# Designing a minibinder against a UPF0251 protein

The target is the UPF0251 protein SAMN02745220_03821 from Desulfocapsaceae, possibly just one domain of it.

Target sequence: MSPRPKKQRNCEGSFCGQAYKPTGTPLKDLKQIELHRDELEALRLCDSEGLTQEEAGARMGVSRGTIQRILTVARKKTSTSLARGYAIIFVSDEE

Starting binder, 80 residues: SLKDYVAEVDFSREGDRVKVAVTFKNGFVQQMTLTKDEARRLMRELEFSQKQIDKVIRAVEENEYVYFDFRENSMRILPQ

Folding the sequences together gives this model.
Amino acid sequence: MSPRPKKQRNCEGSFCGQAYKPTGTPLKDLKQIELHRDELEALRLCDSEGLTQEEAGARMGVSRGTIQRILTVARKKTSTSLARGYAIIFVSDEE
Amino acid sequence: SLKDYVAEVDFSREGDRVKVAVTFKNGFVQQMTLTKDEARRLMRELEFSQKQIDKVIRAVEENEYVYFDFRENSMRILPQ
């Protein structure tokens, strides 16, 4: 059982506090979709690096079925954001 | 220069600090919460004039939202 984790500026700052948005509109005026760390990692492993879902599951310590469910959500979030011009906010599941 | 990669920057108040979102020309956003002094240093790195820096800090202190577009070289101060 870990206490509230210490915020490490380097580790947390490299993902948390990052986003992706269309230019030309203030961030406050855009709808925002939160993309979680596991969602981005699954996209990276499977869709960017070309790993099978079994291989990605092994890397992430989850079942292939869990990867499939994560990918379904992540693909919808990213496709919707790109198609609709939303901001994608990168967030961590840990605290 | 950092300015050459940046499309826009947003400033707003977060407590006694400044919430800053730097949007790069490729659409990537780096968000950070800075002290006023750190925000001034970032603005100098982005080649803001001292008058622009003072205007941003004053607006943030008044809990207003500042949006600067580097392509249009325009600053907008908006209500939150």

The site centers on a short target strand, Gln18 to Tyr20, with loops on either side and a helical segment at Leu27 and Lys28. All structures and binding outcomes here come from computation, not experiment. Each candidate carries mutations in the binder and is compared with the template, the best design so far.

## The strand pairing

Q: What does Thr23→Tyr/Gln31→Ser do, in strands 2 and 3?

A: Predicted binding is far weaker, and no reliable pose emerges. The binder's Thr23 lies against the target's Lys21, while Gln31 pairs backbone to backbone with target Gly17. A bulky tyrosine may crowd the lysine, or serine may cover too little surface.

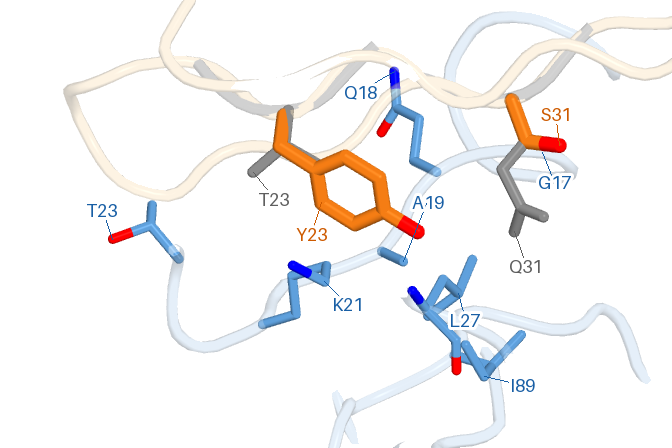
Gln31→Ser and Thr23→Tyr overlaid on the earlier pose near target Gly17 and Lys21, with old side chains gray, new ones orange and target residues blue. In every panel, a dashed line is a polar contact in that particular model; some don't hold up in repeat predictions, and the text doesn't count them.

Q: How does Gly27→Ser/Glu64→Lys fare, in strand 3 and a loop?

A: It comes out ahead in the prediction and becomes the template. Ser27 keeps glycine's backbone pairing with target Lys21 and adds a hydrogen bond to that residue's backbone, as a small hydroxyl side chain can. Position 64 has no lasting target contact either way, so serine is the likelier contributor, though it is not tested alone.

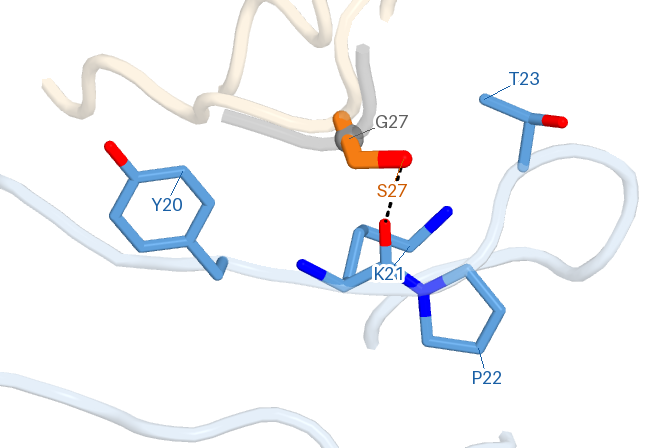
Gly27→Ser beside target Tyr20, Lys21 and Pro22.

## Around the target's Lys21 and Gly17

Q: What about Glu8→Asp/Tyr65→Arg, in strands 1 and 4?

A: Predicted binding is about the same, so the template stays. The shorter Asp8 loses touch with target Thr23 but keeps the salt bridge to Lys21 and the hydrogen bond to the Gly24 backbone. Arg65 trades hydrogen bonds to the target's Leu27 and Lys28 backbone for a salt bridge with Asp29. Gains and losses may cancel.

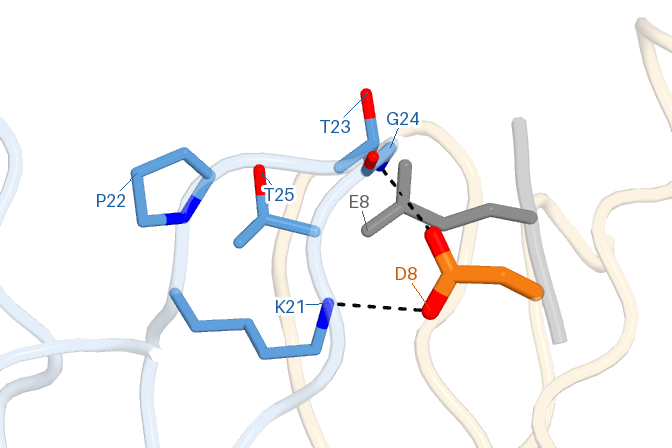
Glu8→Asp near target Lys21, Thr23 and Gly24.

Q: What follows from Glu8→Lys/Pro79→Asn, the latter near the C-terminus?

A: The calculation strongly disfavors it and cannot place the binder with confidence. Lys8 puts a positive charge where an acid paired with target Lys21, so repulsion is plausible. Replacing Pro79, whose backbone hydrogen-bonds to target Lys28, may also matter.

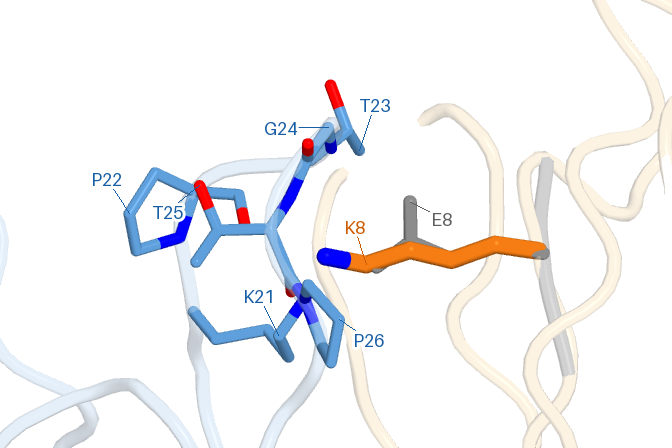
Glu8→Lys overlaid on the earlier pose near target Lys21 and Gly24.

Q: And Glu8→Lys/Gln31→Asn?

A: This candidate is predicted to bind far worse, with no dependable pose. Asn31 shortens the side chain beside target Gly17. The charge reversal opposite target Lys21 is shared with the previous candidate, making it the leading suspect.

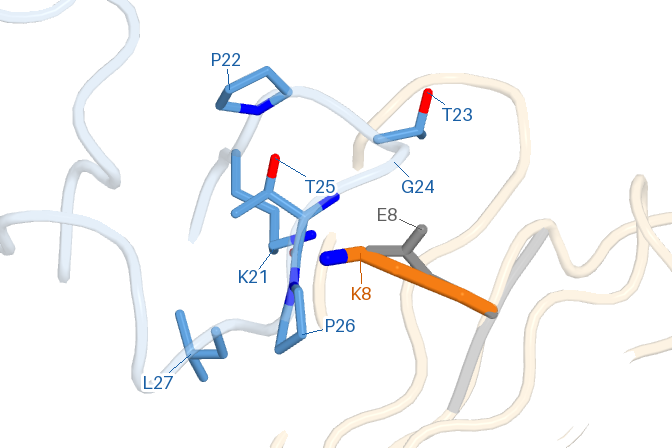
Glu8→Lys overlaid on the earlier pose beside target Lys21 to Leu27.

Q: How does Ala7→Val/Gln31→Val compare, in strands 1 and 3?

A: The modelled interface is essentially level with the template, which stays. Val7 rests against target Thr23, which alanine only grazes. Val31 keeps the backbone pairing with target Gly17 but loses glutamine's packing there. Position 31 apparently does not need an amide side chain.

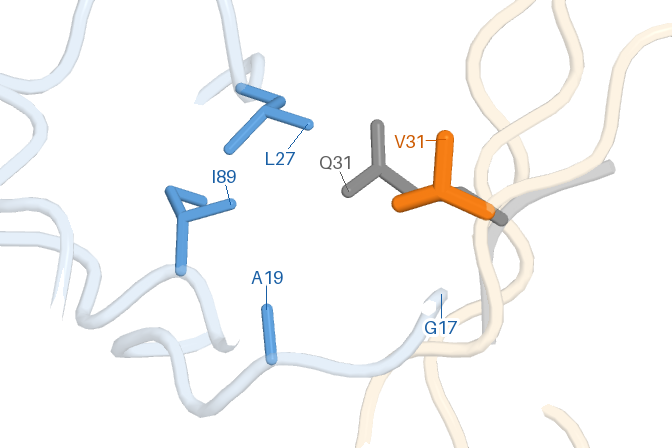
Gln31→Val near target Gly17, Ala19 and Leu27.

Q: What happens with Glu8→Phe/Tyr67→Phe, in strands 1 and 4?

A: It falls far behind in the prediction, and its placement is uncertain. Phe8 cannot form a salt bridge with target Lys21. Phe67 keeps a ring to meet target Thr25 and Pro26 but lacks a hydroxyl for hydrogen bonding to the Thr25 backbone. Either loss could contribute.

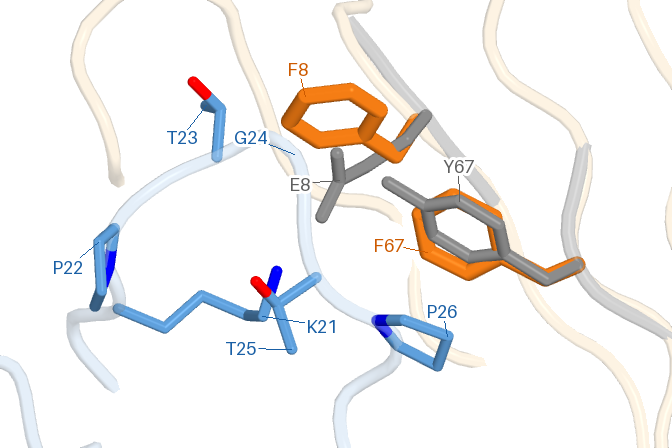
Glu8→Phe and Tyr67→Phe overlaid on the earlier pose near target Lys21, Thr25 and Pro26.

Q: What is the result of Glu8→Met/Phe28→Ser, in strands 1 and 3?

A: Predicted binding is much weaker, and no convincing complex forms. Methionine has roughly glutamate's reach without its charge, and serine removes the ring lying against target Gln18 and Tyr20. Every candidate lacking an acid at position 8 loses its pose, which suggests the charge matters, although each carries a second mutation.

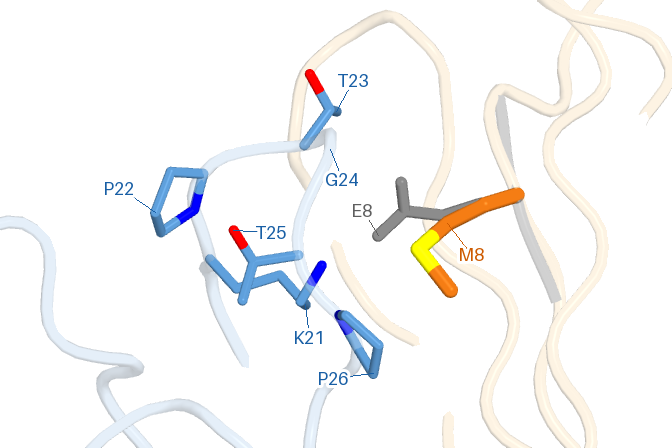
Glu8→Met overlaid on the earlier pose near target Lys21 and Thr23.

## The target's Pro26 loop and adjoining strand

Q: How does Tyr67→Ile/Leu78→Val do, in strands 4 and 5?

A: The modelled interface deteriorates sharply, leaving no trustworthy pose. Tyr67 covers target Thr25 and Pro26, and Leu78 meets target Pro26 and Lys28. Proline packs well against aromatic rings, and these smaller, branched replacements may leave it poorly covered.

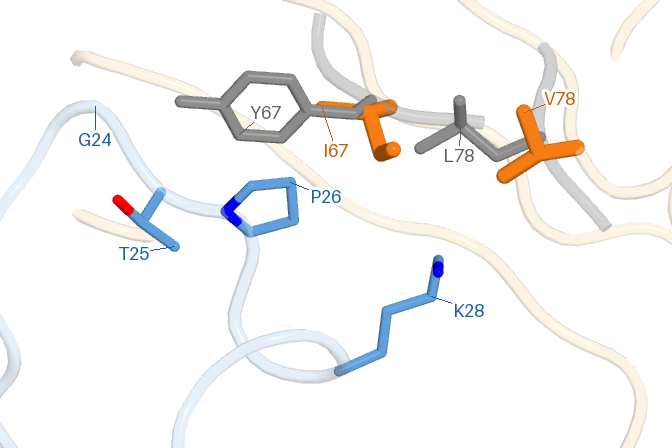
Tyr67→Ile and Leu78→Val near target Thr25, Pro26 and Lys28.

Q: What about Val29→Arg/Arg76→Trp, in strands 3 and 5?

A: This pair is heavily disfavored by the calculation, which finds no firm pose. Val29 pairs with the backbone of target Ala19 and nestles against Ala19, Tyr20 and Lys21. A long, positive arginine probably suits that spot poorly. Arg76 only brushes target Pro26, though tryptophan there could have effects of its own.

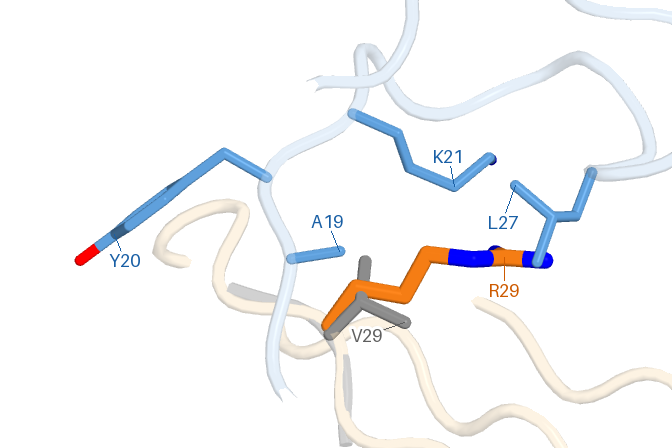
Val29→Arg overlaid on the earlier pose near target Ala19, Tyr20 and Lys21.

Q: Where does Thr23→Tyr/Phe28→Ile land?

A: It lands far behind in the prediction, without a settled pose. Tyrosine again replaces the small threonine next to target Lys21, and isoleucine removes the ring against target Gln18 and Tyr20. Both positions have now featured in other large setbacks, so neither can be singled out.

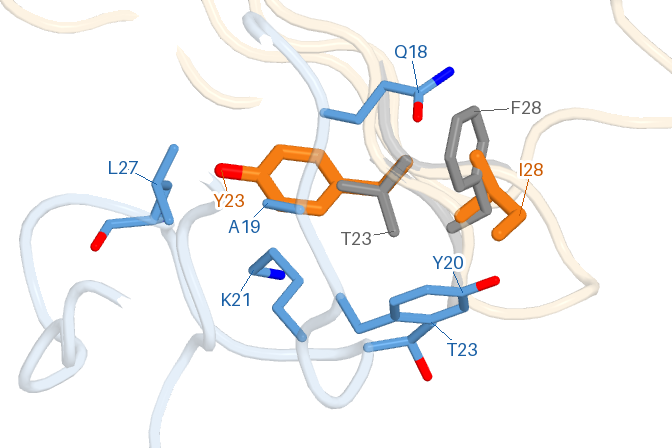
Thr23→Tyr and Phe28→Ile overlaid on the earlier pose near target Gln18, Tyr20 and Lys21.

Q: What does Asp10→Ile/Arg76→Val bring, in strands 1 and 5?

A: The candidate is predicted to bind much worse and cannot be positioned reliably. Asp10 hydrogen-bonds to the backbone of target Leu27, which an isoleucine side chain cannot do. That seems a likelier cause than losing Arg76's faint contact with target Pro26.

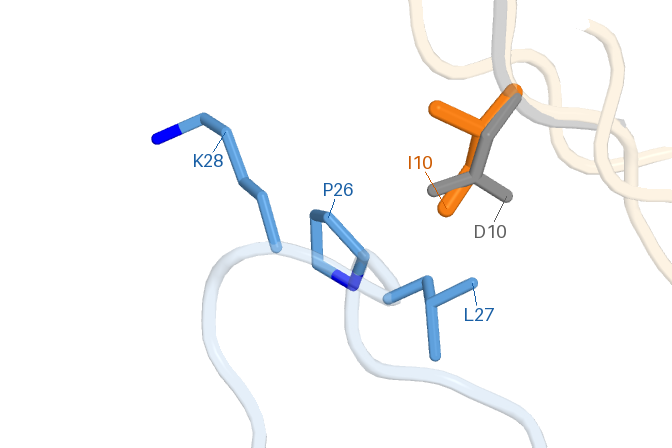
Asp10→Ile overlaid on the earlier pose near target Pro26, Leu27 and Lys28.

Q: How does Asp10→Glu/Tyr65→Phe compare?

A: Predicted binding is weaker, and the pose shifts. Glu10 keeps the hydrogen bond to target Leu27 and adds packing with Pro26 and Leu27. Phe65 touches target Pro26 and Lys28 but loses tyrosine's hydrogen bonds to the target backbone, and those from the binder's Tyr67 and Pro79 also go. The longer acid may displace the binder, or the hydroxyl may be missed, though Arg65 was tolerated without those tyrosine bonds.

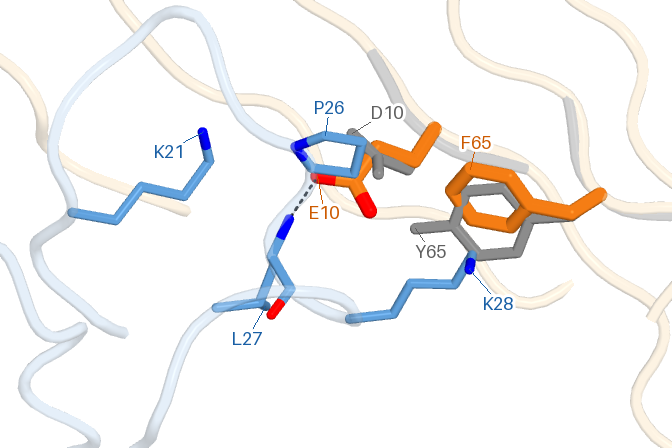
Asp10→Glu and Tyr65→Phe near target Pro26, Leu27 and Lys28, with the old binder overlaid on the new pose.

## Strand 3 and the target's Phe15 loop

Q: What comes of Glu8→Asp/Gln31→Leu?

A: The modelled interface improves, and this becomes the template. Asp8 retains its bonds to target Lys21 and Gly24. Leu31 keeps the Gly17 contacts and also reaches target Phe15, a good partner for a nonpolar side chain. The binder's Asp10 gains packing with target Pro26 and Leu27. Asp8 appeared earlier without a net gain, which points toward leucine but does not isolate it.

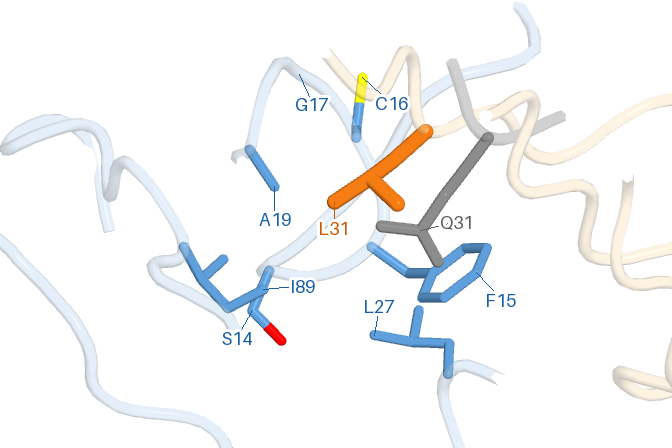
Gln31→Leu near target Phe15, Gly17 and Leu27.

Q: How does Leu34→Tyr/Tyr67→Trp fare, in strands 3 and 4?

A: The prediction hardly changes, and the template is kept. Tyr34 gives up leucine's contact with target Asn10. Trp67 still covers target Gly24, Thr25 and Pro26 but makes no hydrogen bonds to their backbone. A broad ring may therefore matter more here than the hydroxyl.

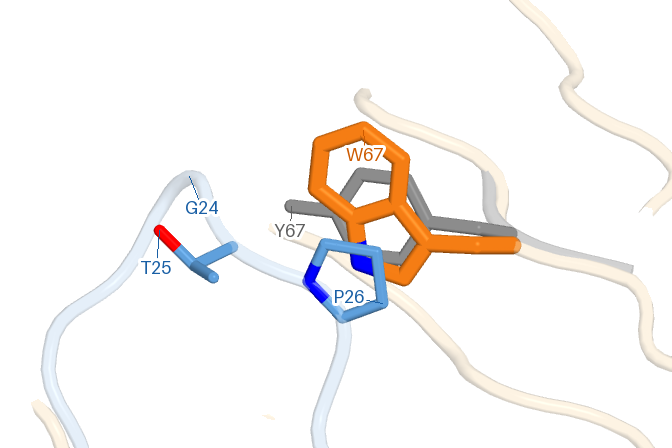
Tyr67→Trp beside target Gly24, Thr25 and Pro26.

Q: What about Ala21→Glu/Met32→Phe, in strands 2 and 3?

A: The calculation strongly disfavors this candidate. Glu21 presses against target Leu27, which alanine scarcely reaches, and the binder's Asp10 loses its packing there. Phe32 drops methionine's contact with target Cys11. A charge against a nonpolar leucine may be costly, but the contacts do not fully explain so large a decline.

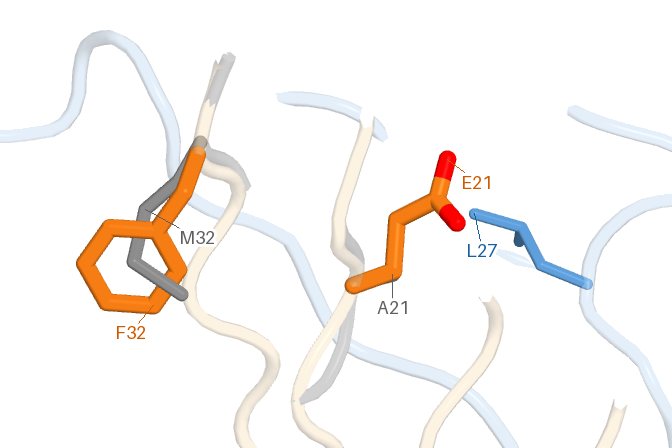
Met32→Phe and Ala21→Glu with target Leu27, the old binder overlaid on the new pose.

Q: What does Leu31→Tyr/Leu78→Met do?

A: It comes out behind in the prediction. Tyr31 keeps the backbone pairing and touches target Gly17, Gln18, Ala19 and Leu27, but leaves Phe15. Met78 sits closer against target Pro26. Broader contact brings no gain, perhaps because leucine's fit with Phe15 is worth more.

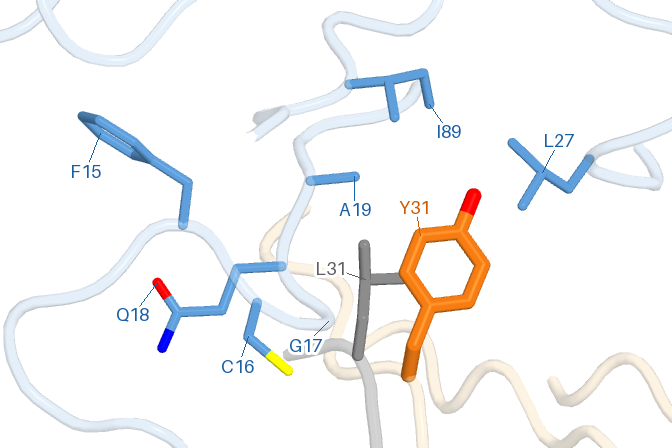
Leu31→Tyr among target Phe15, Gly17, Ala19 and Leu27.

Q: How does Val20→Thr/Met32→Glu compare, in strands 2 and 3?

A: Predicted binding is much the same, and the template stands. Position 20 makes no persistent target contact in either form. Glu32 loses target Cys11 and just skims Phe15. The Cys11 contact thus looks dispensable, and its loss alone is unlikely to explain the Ala21→Glu/Met32→Phe result.

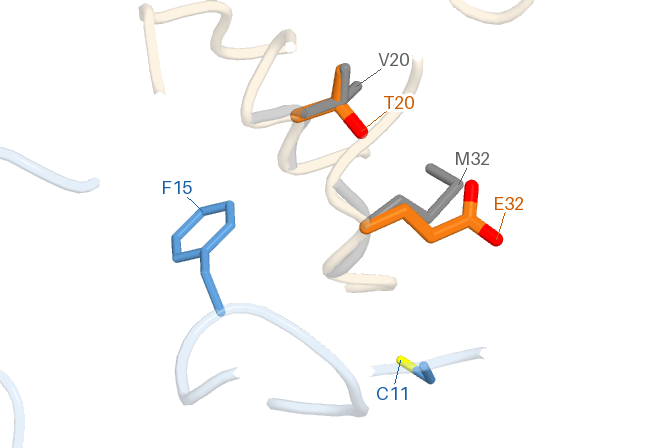
Met32→Glu and Val20→Thr with target Cys11 and Phe15.

## The whole interface

The best design carries Glu8→Asp/Gly27→Ser/Gln31→Leu/Glu64→Lys. It is predicted to bind far better than the starting binder, with a confidently modelled interface.

Final sequence: SLKDYVADVDFSREGDRVKVAVTFKNSFVQLMTLTKDEARRLMRELEFSQKQIDKVIRAVEENKYVYFDFRENSMRILPQ

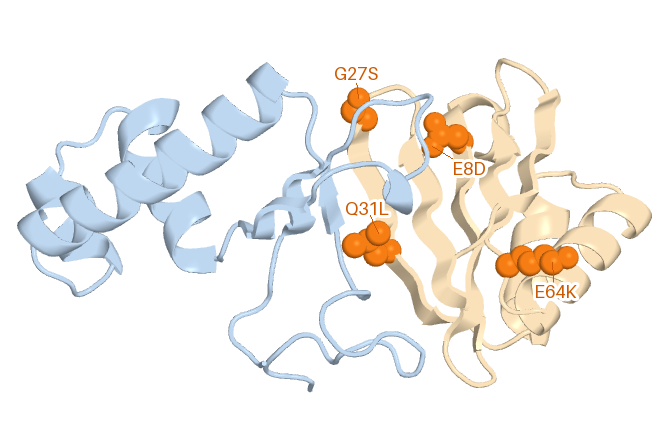
The final complex, with the target pale blue, the binder pale orange and side chains that differ from the start as orange spheres.

Because mutations come in pairs, preferences at single positions remain inferences. The predictions favor a binder whose strand 3 pairs with the target's Gly17, Ala19 and Lys21. Along that strand, they favor a small hydrogen-bonding serine at 27, an aromatic ring at 28 against target Gln18 and Tyr20, a compact valine at 29, and leucine at 31 reaching target Phe15.

Beside the strand, they favor an acid at binder position 8 for target Lys21, aspartate at 10 for the Leu27 backbone, and tyrosine or tryptophan at 67 over target Gly24 to Pro26. Position 65 accepts tyrosine or arginine next to target Lys28, while 7, 20 and 34 appear tolerant.

The calculations argue against a positive or nonpolar residue at binder position 8, a nonpolar one at 10, bulk at 23, charge at 21 or 29, and losing the rings at 28 and 67.